# Mutating a nanobody against excisionase

Target, excisionase from Pseudomonadota: MERPVSLRYVTIEKFSDETGYTERAIETKIHRGVWLENKQWRKAPDGRILIDTQGYEQWVEGQRGPSSRARTASA

Starting nanobody, numbered sequentially along the chain: QVQLQESGGGLVQPGGSLRLSCTASESLSSLNVVGWYRQISGKERELVARIEIADGDTDYSDSVKGRFTITRDNTKNTVYLQMNSLKRGDTAVYYCNAIYKRGGPLYAIWGQGTQVTVSS

All structures and binding effects here are computed, not measured.

## N32R and V33R

The baseline, meaning the best design so far, is initially the starting nanobody. Its CDR1 residues Asn32 and Val33 pack against target His31, to which Asn32 also hydrogen-bonds. With N32R and V33R, it is likely a far poorer binder. No reliable pose emerges, perhaps because long cationic side chains crowd His31 and repel the neighboring target Arg32.

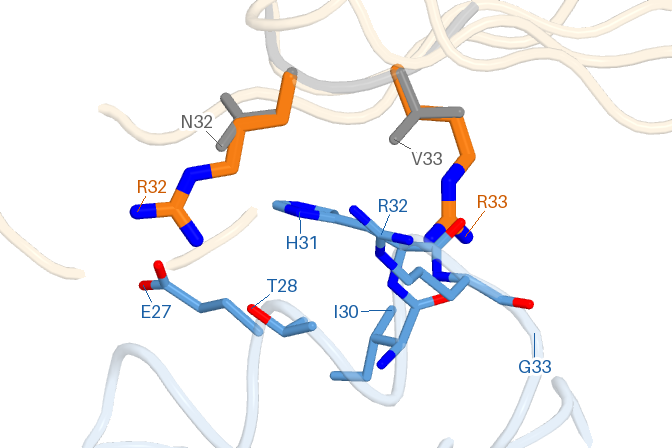
N32R and V33R laid onto the baseline pose near target His31 and Arg32, with old side chains gray, new ones orange and target residues blue. Only one of the repeated predictions is pictured each time, with dashes for its possible hydrogen bonds; some don't hold up in repeat predictions, and the text doesn't count them.

## P105A

Pro105 in CDR3 rests against Arg48 on a target strand. Relative to the baseline, P105A is predicted to improve binding, and it is carried forward. Alanine keeps the same contact, so the gain may come from freeing the backbone of proline's ring.

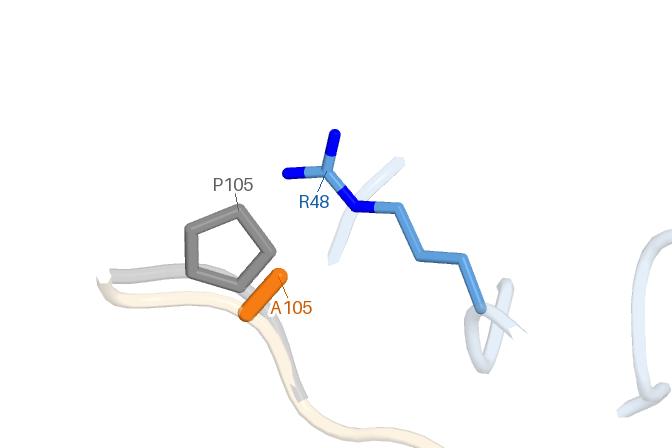
P105A beside target Arg48.

## I99F and L106M

In CDR3, Ile99 only grazes target Ile30, His31, Trp41 and Ile49. Leu106 packs against target Ile12, Glu27, Ile30 and Ile49, and hydrogen-bonds to Ile49 backbone to backbone. The predicted verdict on I99F with L106M is destabilizing for binding.

Phe99 presses against the residues isoleucine grazed, Met106 adds His31, and binder Glu44 gains a salt bridge to target Lys39. However, the pose shifts, costing Asn32 its packing on His31 and Ala108 its backbone bond to target Gly47. Those losses may outweigh the gains.

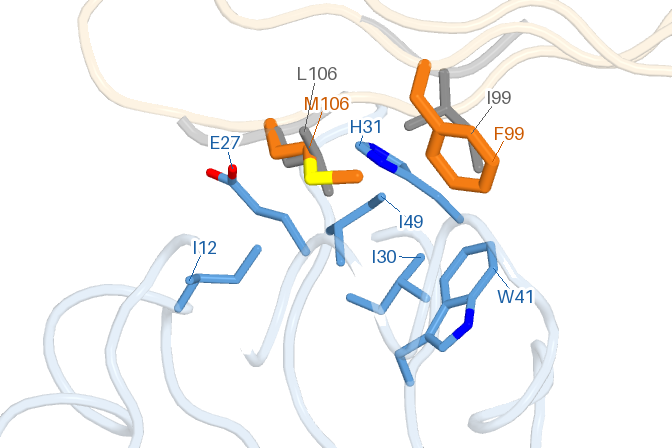
I99F and L106M among target Ile12, Ile30, His31, Trp41 and Ile49.

## A105Q and Y107V

Binder Ala105 touches target Arg48, while Tyr107 lies against Gly47 and Arg48. A105Q with Y107V likely gives a far poorer binder than the baseline. The complex cannot be placed confidently. Valine may be too short to cover the strand as a flat ring does, though glutamine could also be responsible.

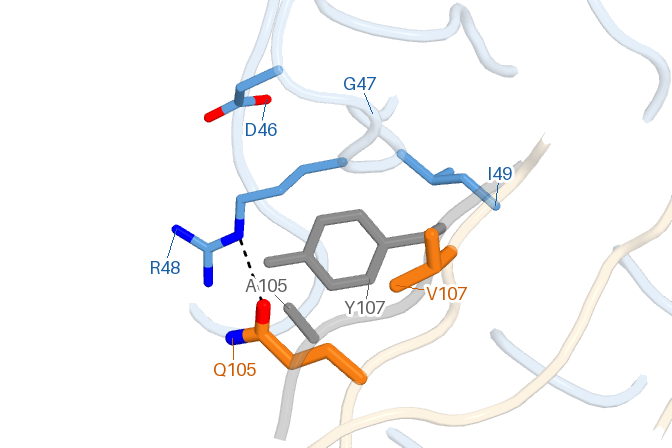
A105Q and Y107V near target Gly47 and Arg48.

## V33K and Y107H

Binder Val33 contacts target His31, and Tyr107 covers Gly47 and Arg48. Relative to the baseline, V33K with Y107H is expected to weaken binding greatly. Again no dependable pose forms. Either a positive charge near target Arg32 or a smaller, more polar ring on the strand could explain it.

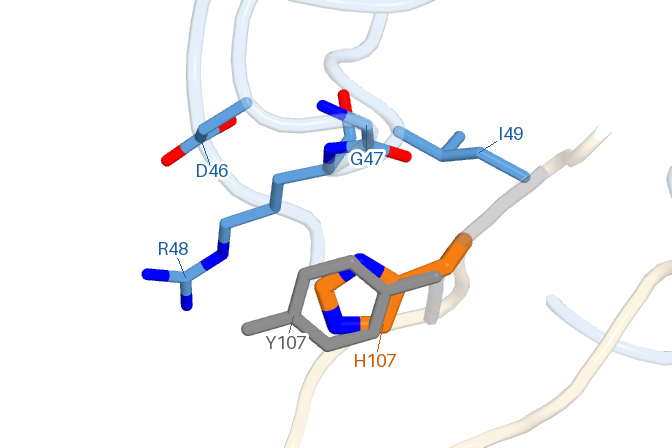
Y107H laid onto the baseline pose near target Gly47 and Arg48.

## L106M

Binder Leu106 sits among target Ile12, Glu27, Ile30 and Ile49. The computed verdict on L106M alone is strongly destabilizing. Methionine keeps these contacts and reaches His31, but Asp57 in CDR2 loses its salt bridge to target Arg32. In this setting, the longer side chain may disturb how the other loops meet the helix.

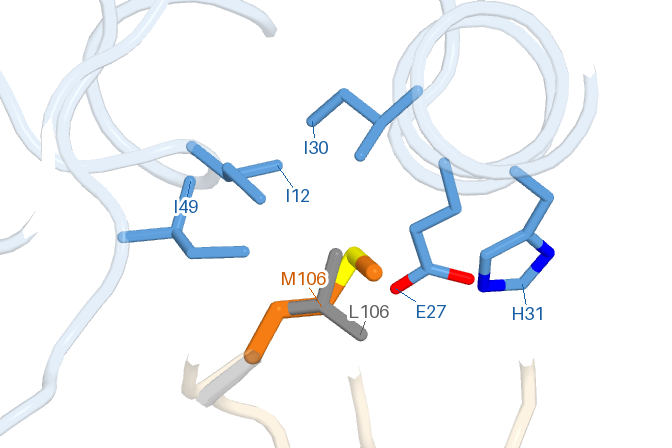
L106M among target Ile12, Glu27, Ile30, His31 and Ile49.

## N32D

Binder Asn32 both packs against and hydrogen-bonds to target His31. With N32D, the nanobody is likely a poorer binder than the baseline. Aspartate still packs but loses the hydrogen bond, and binder Glu52 and Asp57 lose their salt bridges to target Arg32. Another negative charge may unsettle this already acidic part of the binder.

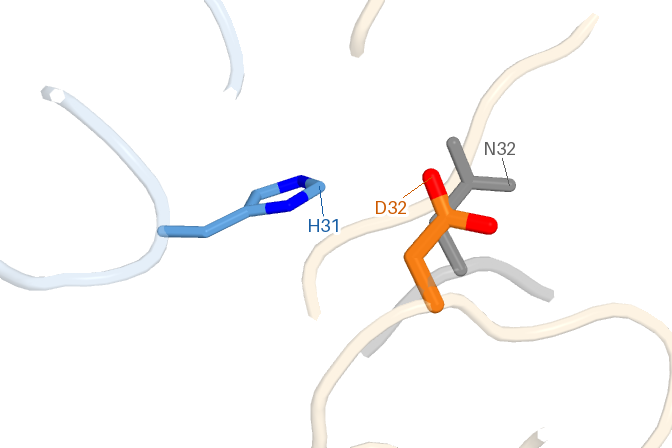
N32D beside target His31.

## A108S

Ala108 in CDR3 packs against target Trp41, Lys43 and Ile49, and its backbone bonds to that of Gly47. Relative to the baseline, A108S is predicted to weaken binding. Serine keeps the backbone bond but stops packing on Lys43. Here its hydroxyl seems to bring polarity without a compensating partner.

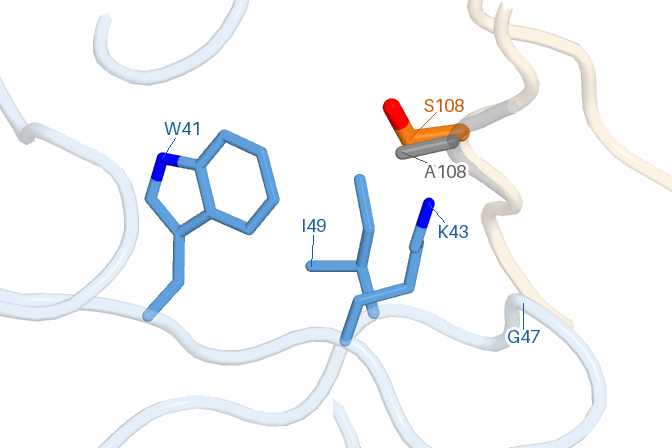
A108S near target Trp41, Lys43, Gly47 and Ile49.

## R50S

Arg50 in CDR2 hydrogen-bonds to the backbone of target His31 and packs against Arg32. The modelled verdict on R50S is strongly destabilizing. No trustworthy pose remains. Serine probably cannot reach the target backbone, which suggests that arginine anchors the complex.

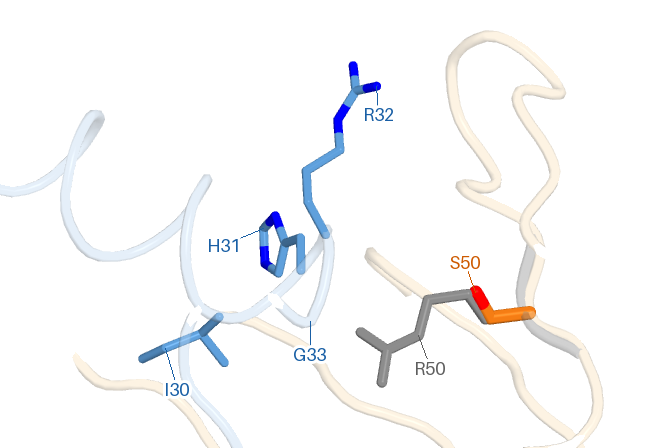
R50S laid onto the baseline pose near target His31 and Arg32.

## N32L and L106M

Binder Asn32 hydrogen-bonds to target His31, and Leu106 packs among Ile12, Glu27, Ile30 and Ile49. N32L with L106M likely gives a better binder, and both mutations join the baseline.

Leu32 packs against His31, binder Glu52 now supplies a hydrogen bond to it, and Ile99 settles against target Trp41. Met106 keeps leucine's contacts. Since L106M alone fares badly on the same baseline, N32L makes the difference, perhaps by leaving His31 free to pair with Glu52. A mutation's value can depend on its neighbors.

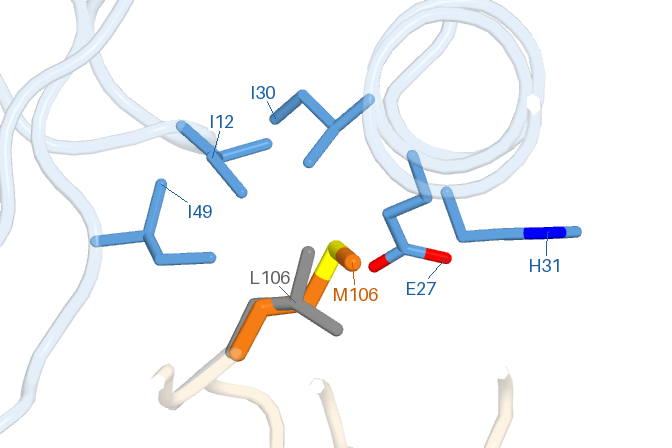
L106M with target Ile12, Glu27, Ile30, His31 and Ile49.

## V33A, I99F and A108S

Binder Val33 touches target His31, and Ile99 touches His31 and Trp41. Ala108 packs on target Trp41, Lys43 and Ile49, with a backbone bond to Gly47. Relative to the baseline, V33A, I99F and A108S together are predicted to strengthen binding, and all are carried forward.

Ala33 stays on His31, while Phe99 spans Ile30, His31, Trp41 and Ile49. Ser108 now packs only on Trp41 and trades the Gly47 bond for a backbone hydrogen bond with Lys43. Binder Arg50 gains a bond to the backbone of target Arg32, and Met106 reaches His31. Alanine may make room for the phenyl ring, but no single mutation can take the credit.

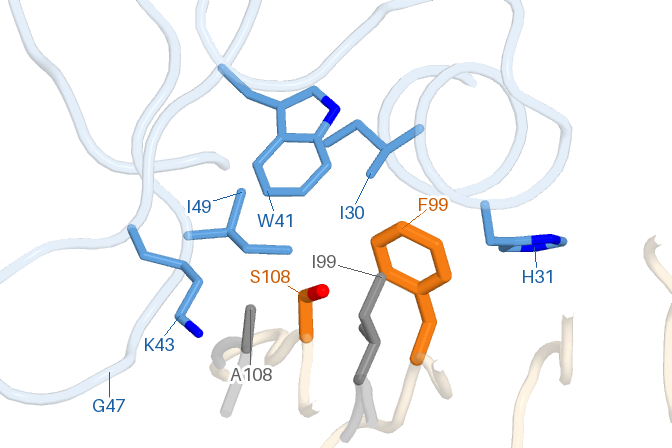
I99F and A108S near target Ile30, His31, Trp41, Lys43 and Ile49.

## L32V, D55Y and S108T

Binder Leu32 contacts target His31, Asp55 in CDR2 forms a salt bridge with target Arg32, and Ser108 meets Trp41 and Lys43. The predicted verdict on L32V, D55Y and S108T is strongly destabilizing.

Val32 still touches His31 and Thr108 adds packing on Lys43 and Ile49, but Tyr55 finds no lasting partner. Binder Asp57 also loses its bridge to Arg32, and Glu52 exchanges its His31 bond for an Arg32 bridge. Disruption of this polar network is a plausible cause.

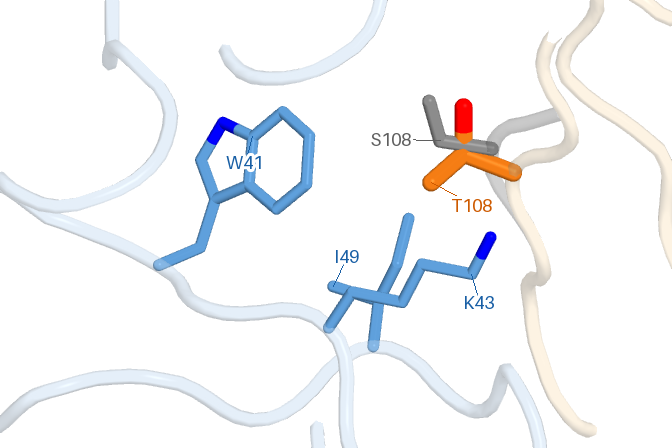
S108T near target Trp41, Lys43 and Ile49.

## A105H

Binder Ala105 rests against target Arg48. With A105H, the nanobody is likely a poorer binder than the baseline. Histidine keeps the packing and adds a hydrogen bond to Arg48, so the contacts do not explain the decline.

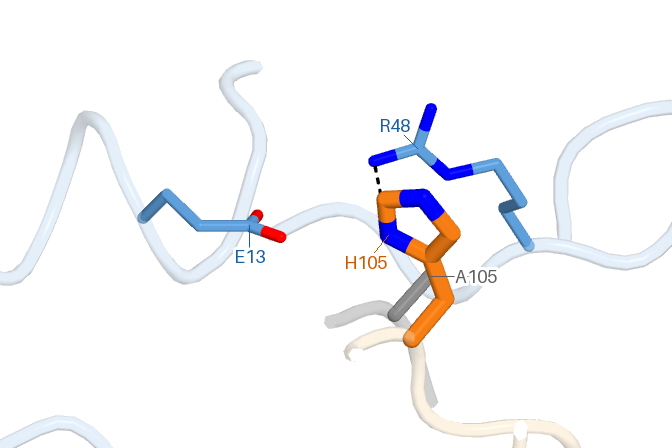
A105H near target Glu13 and Arg48.

## R50T

Binder Arg50 hydrogen-bonds to the backbone of target His31 and Arg32. Relative to the baseline, R50T is expected to weaken binding greatly. Threonine merely brushes His31. Binder Leu32 and Glu52 lose their hold on His31, and Asp55 loses its bridge to Arg32, although Glu52 gains one. As with serine, a short side chain apparently cannot replace arginine's reach.

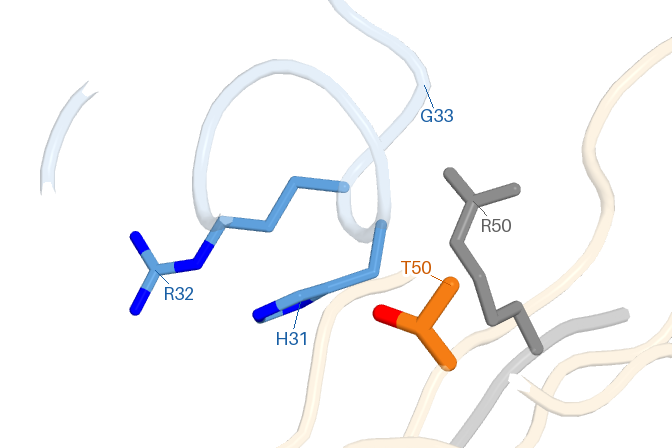
R50T near target His31, Arg32 and Gly33.

## A33N, K101Y and S108G

Binder Ala33 touches target His31, Lys101 in CDR3 forms a salt bridge with target Glu27, and Ser108 meets Trp41 and Lys43. The computed verdict on A33N, K101Y and S108G is strongly destabilizing. No credible pose is found. Crowding at His31, the missing positive charge or a looser glycine backbone could each contribute.

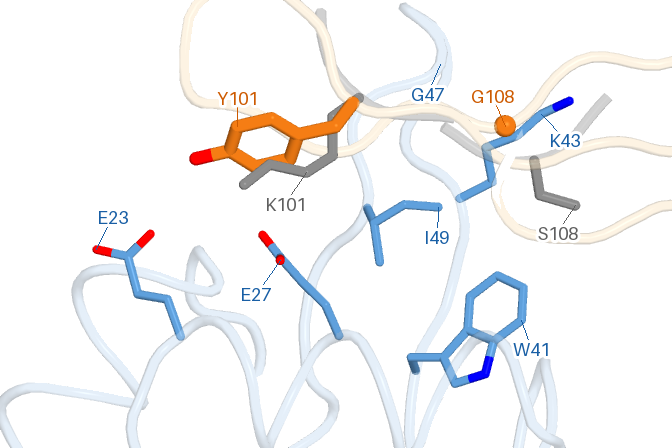
K101Y and S108G near target Glu27, Trp41 and Lys43.

## E52I and F99Y

Binder Glu52 hydrogen-bonds to target His31 and packs on Arg32, while Phe99 contacts Ile30, His31, Trp41 and Ile49. E52I with F99Y likely gives a poorer binder than the baseline. Ile52 packs on His31 and Arg32 but cannot make the hydrogen bond. Tyr99 keeps the ring's contacts, though its hydroxyl may suit this largely nonpolar patch poorly.

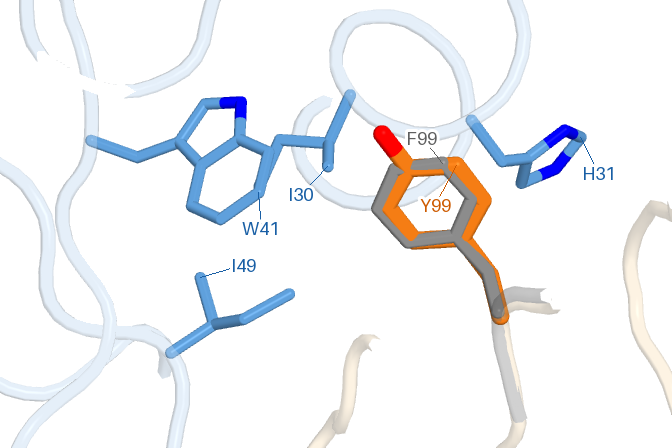
F99Y among target Ile30, His31, Trp41 and Ile49.

## L32W and Y107F

Binder Leu32 lies against target His31, and Tyr107 against Gly47 and Arg48. Relative to the baseline, L32W with Y107F is predicted to weaken binding greatly. Trp32 keeps His31 and reaches target Glu27, while Phe107 keeps tyrosine's contacts. Tryptophan's bulk or the missing hydroxyl may matter, but the contacts leave the result unexplained.

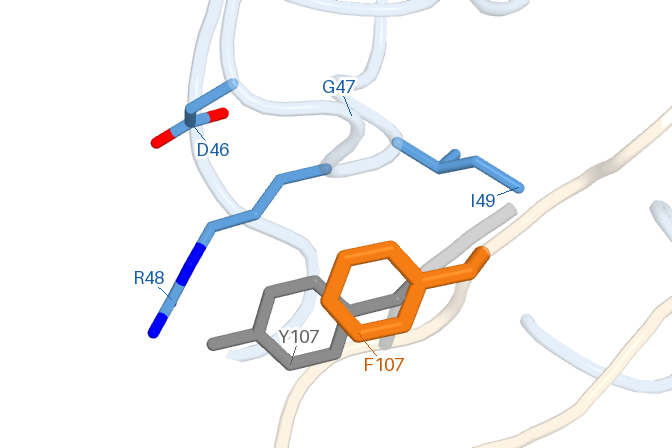
Y107F near target Gly47 and Arg48.

## The best design

The best design carries N32L, V33A, I99F, P105A, L106M and A108S. It is predicted to bind far better than the starting nanobody, with a confidently modelled interface.

Final sequence: QVQLQESGGGLVQPGGSLRLSCTASESLSSLLAVGWYRQISGKERELVARIEIADGDTDYSDSVKGRFTITRDNTKNTVYLQMNSLKRGDTAVYYCNAFYKRGGAMYSIWGQGTQVTVSS

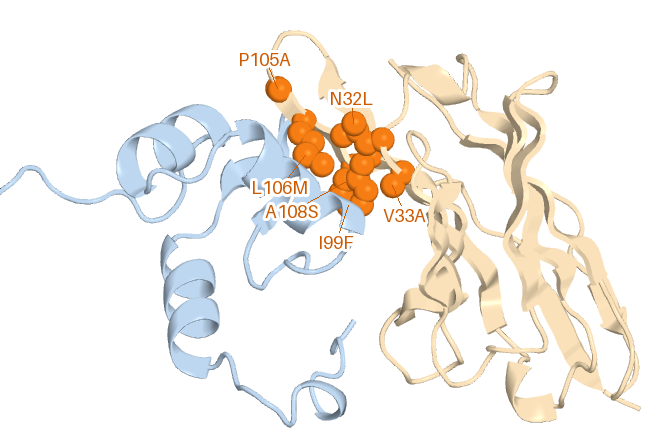
The final complex, with the target pale blue, the binder pale orange and side chains that differ from the start as orange spheres.

## What this target wants from a binder

At the target's helical His31 and Arg32, the predictions favor a long hydrogen-bond donor, binder Arg50, that reaches the backbone. Around it, Glu52 bonds to His31, and Asp55 and Asp57 pair with Arg32. His31 is best flanked by a medium nonpolar residue at binder position 32 and a small one at 33.

Across target Ile12, Ile30, Trp41 and Ile49, the predictions favor nonpolar packing from binder Phe99 and Met106, with the latter's backbone bonded to Ile49. Binder Lys101 complements target Glu27. Along the target strands, the preferred binder residues are a small Ala105, an aromatic Tyr107 and Ser108. Phe99, Met106 and Ser108 succeed only in particular combinations, and Lys101 and Tyr107 are never changed alone, so their individual contributions remain uncertain.

The predictions argue against shortening binder Arg50, placing charged or very bulky residues at 32 and 33, enlarging Ala105, or removing the acidic CDR2 side chains. Added contacts alone do not ensure better predicted binding, especially when the network around target His31 and Arg32 is disturbed.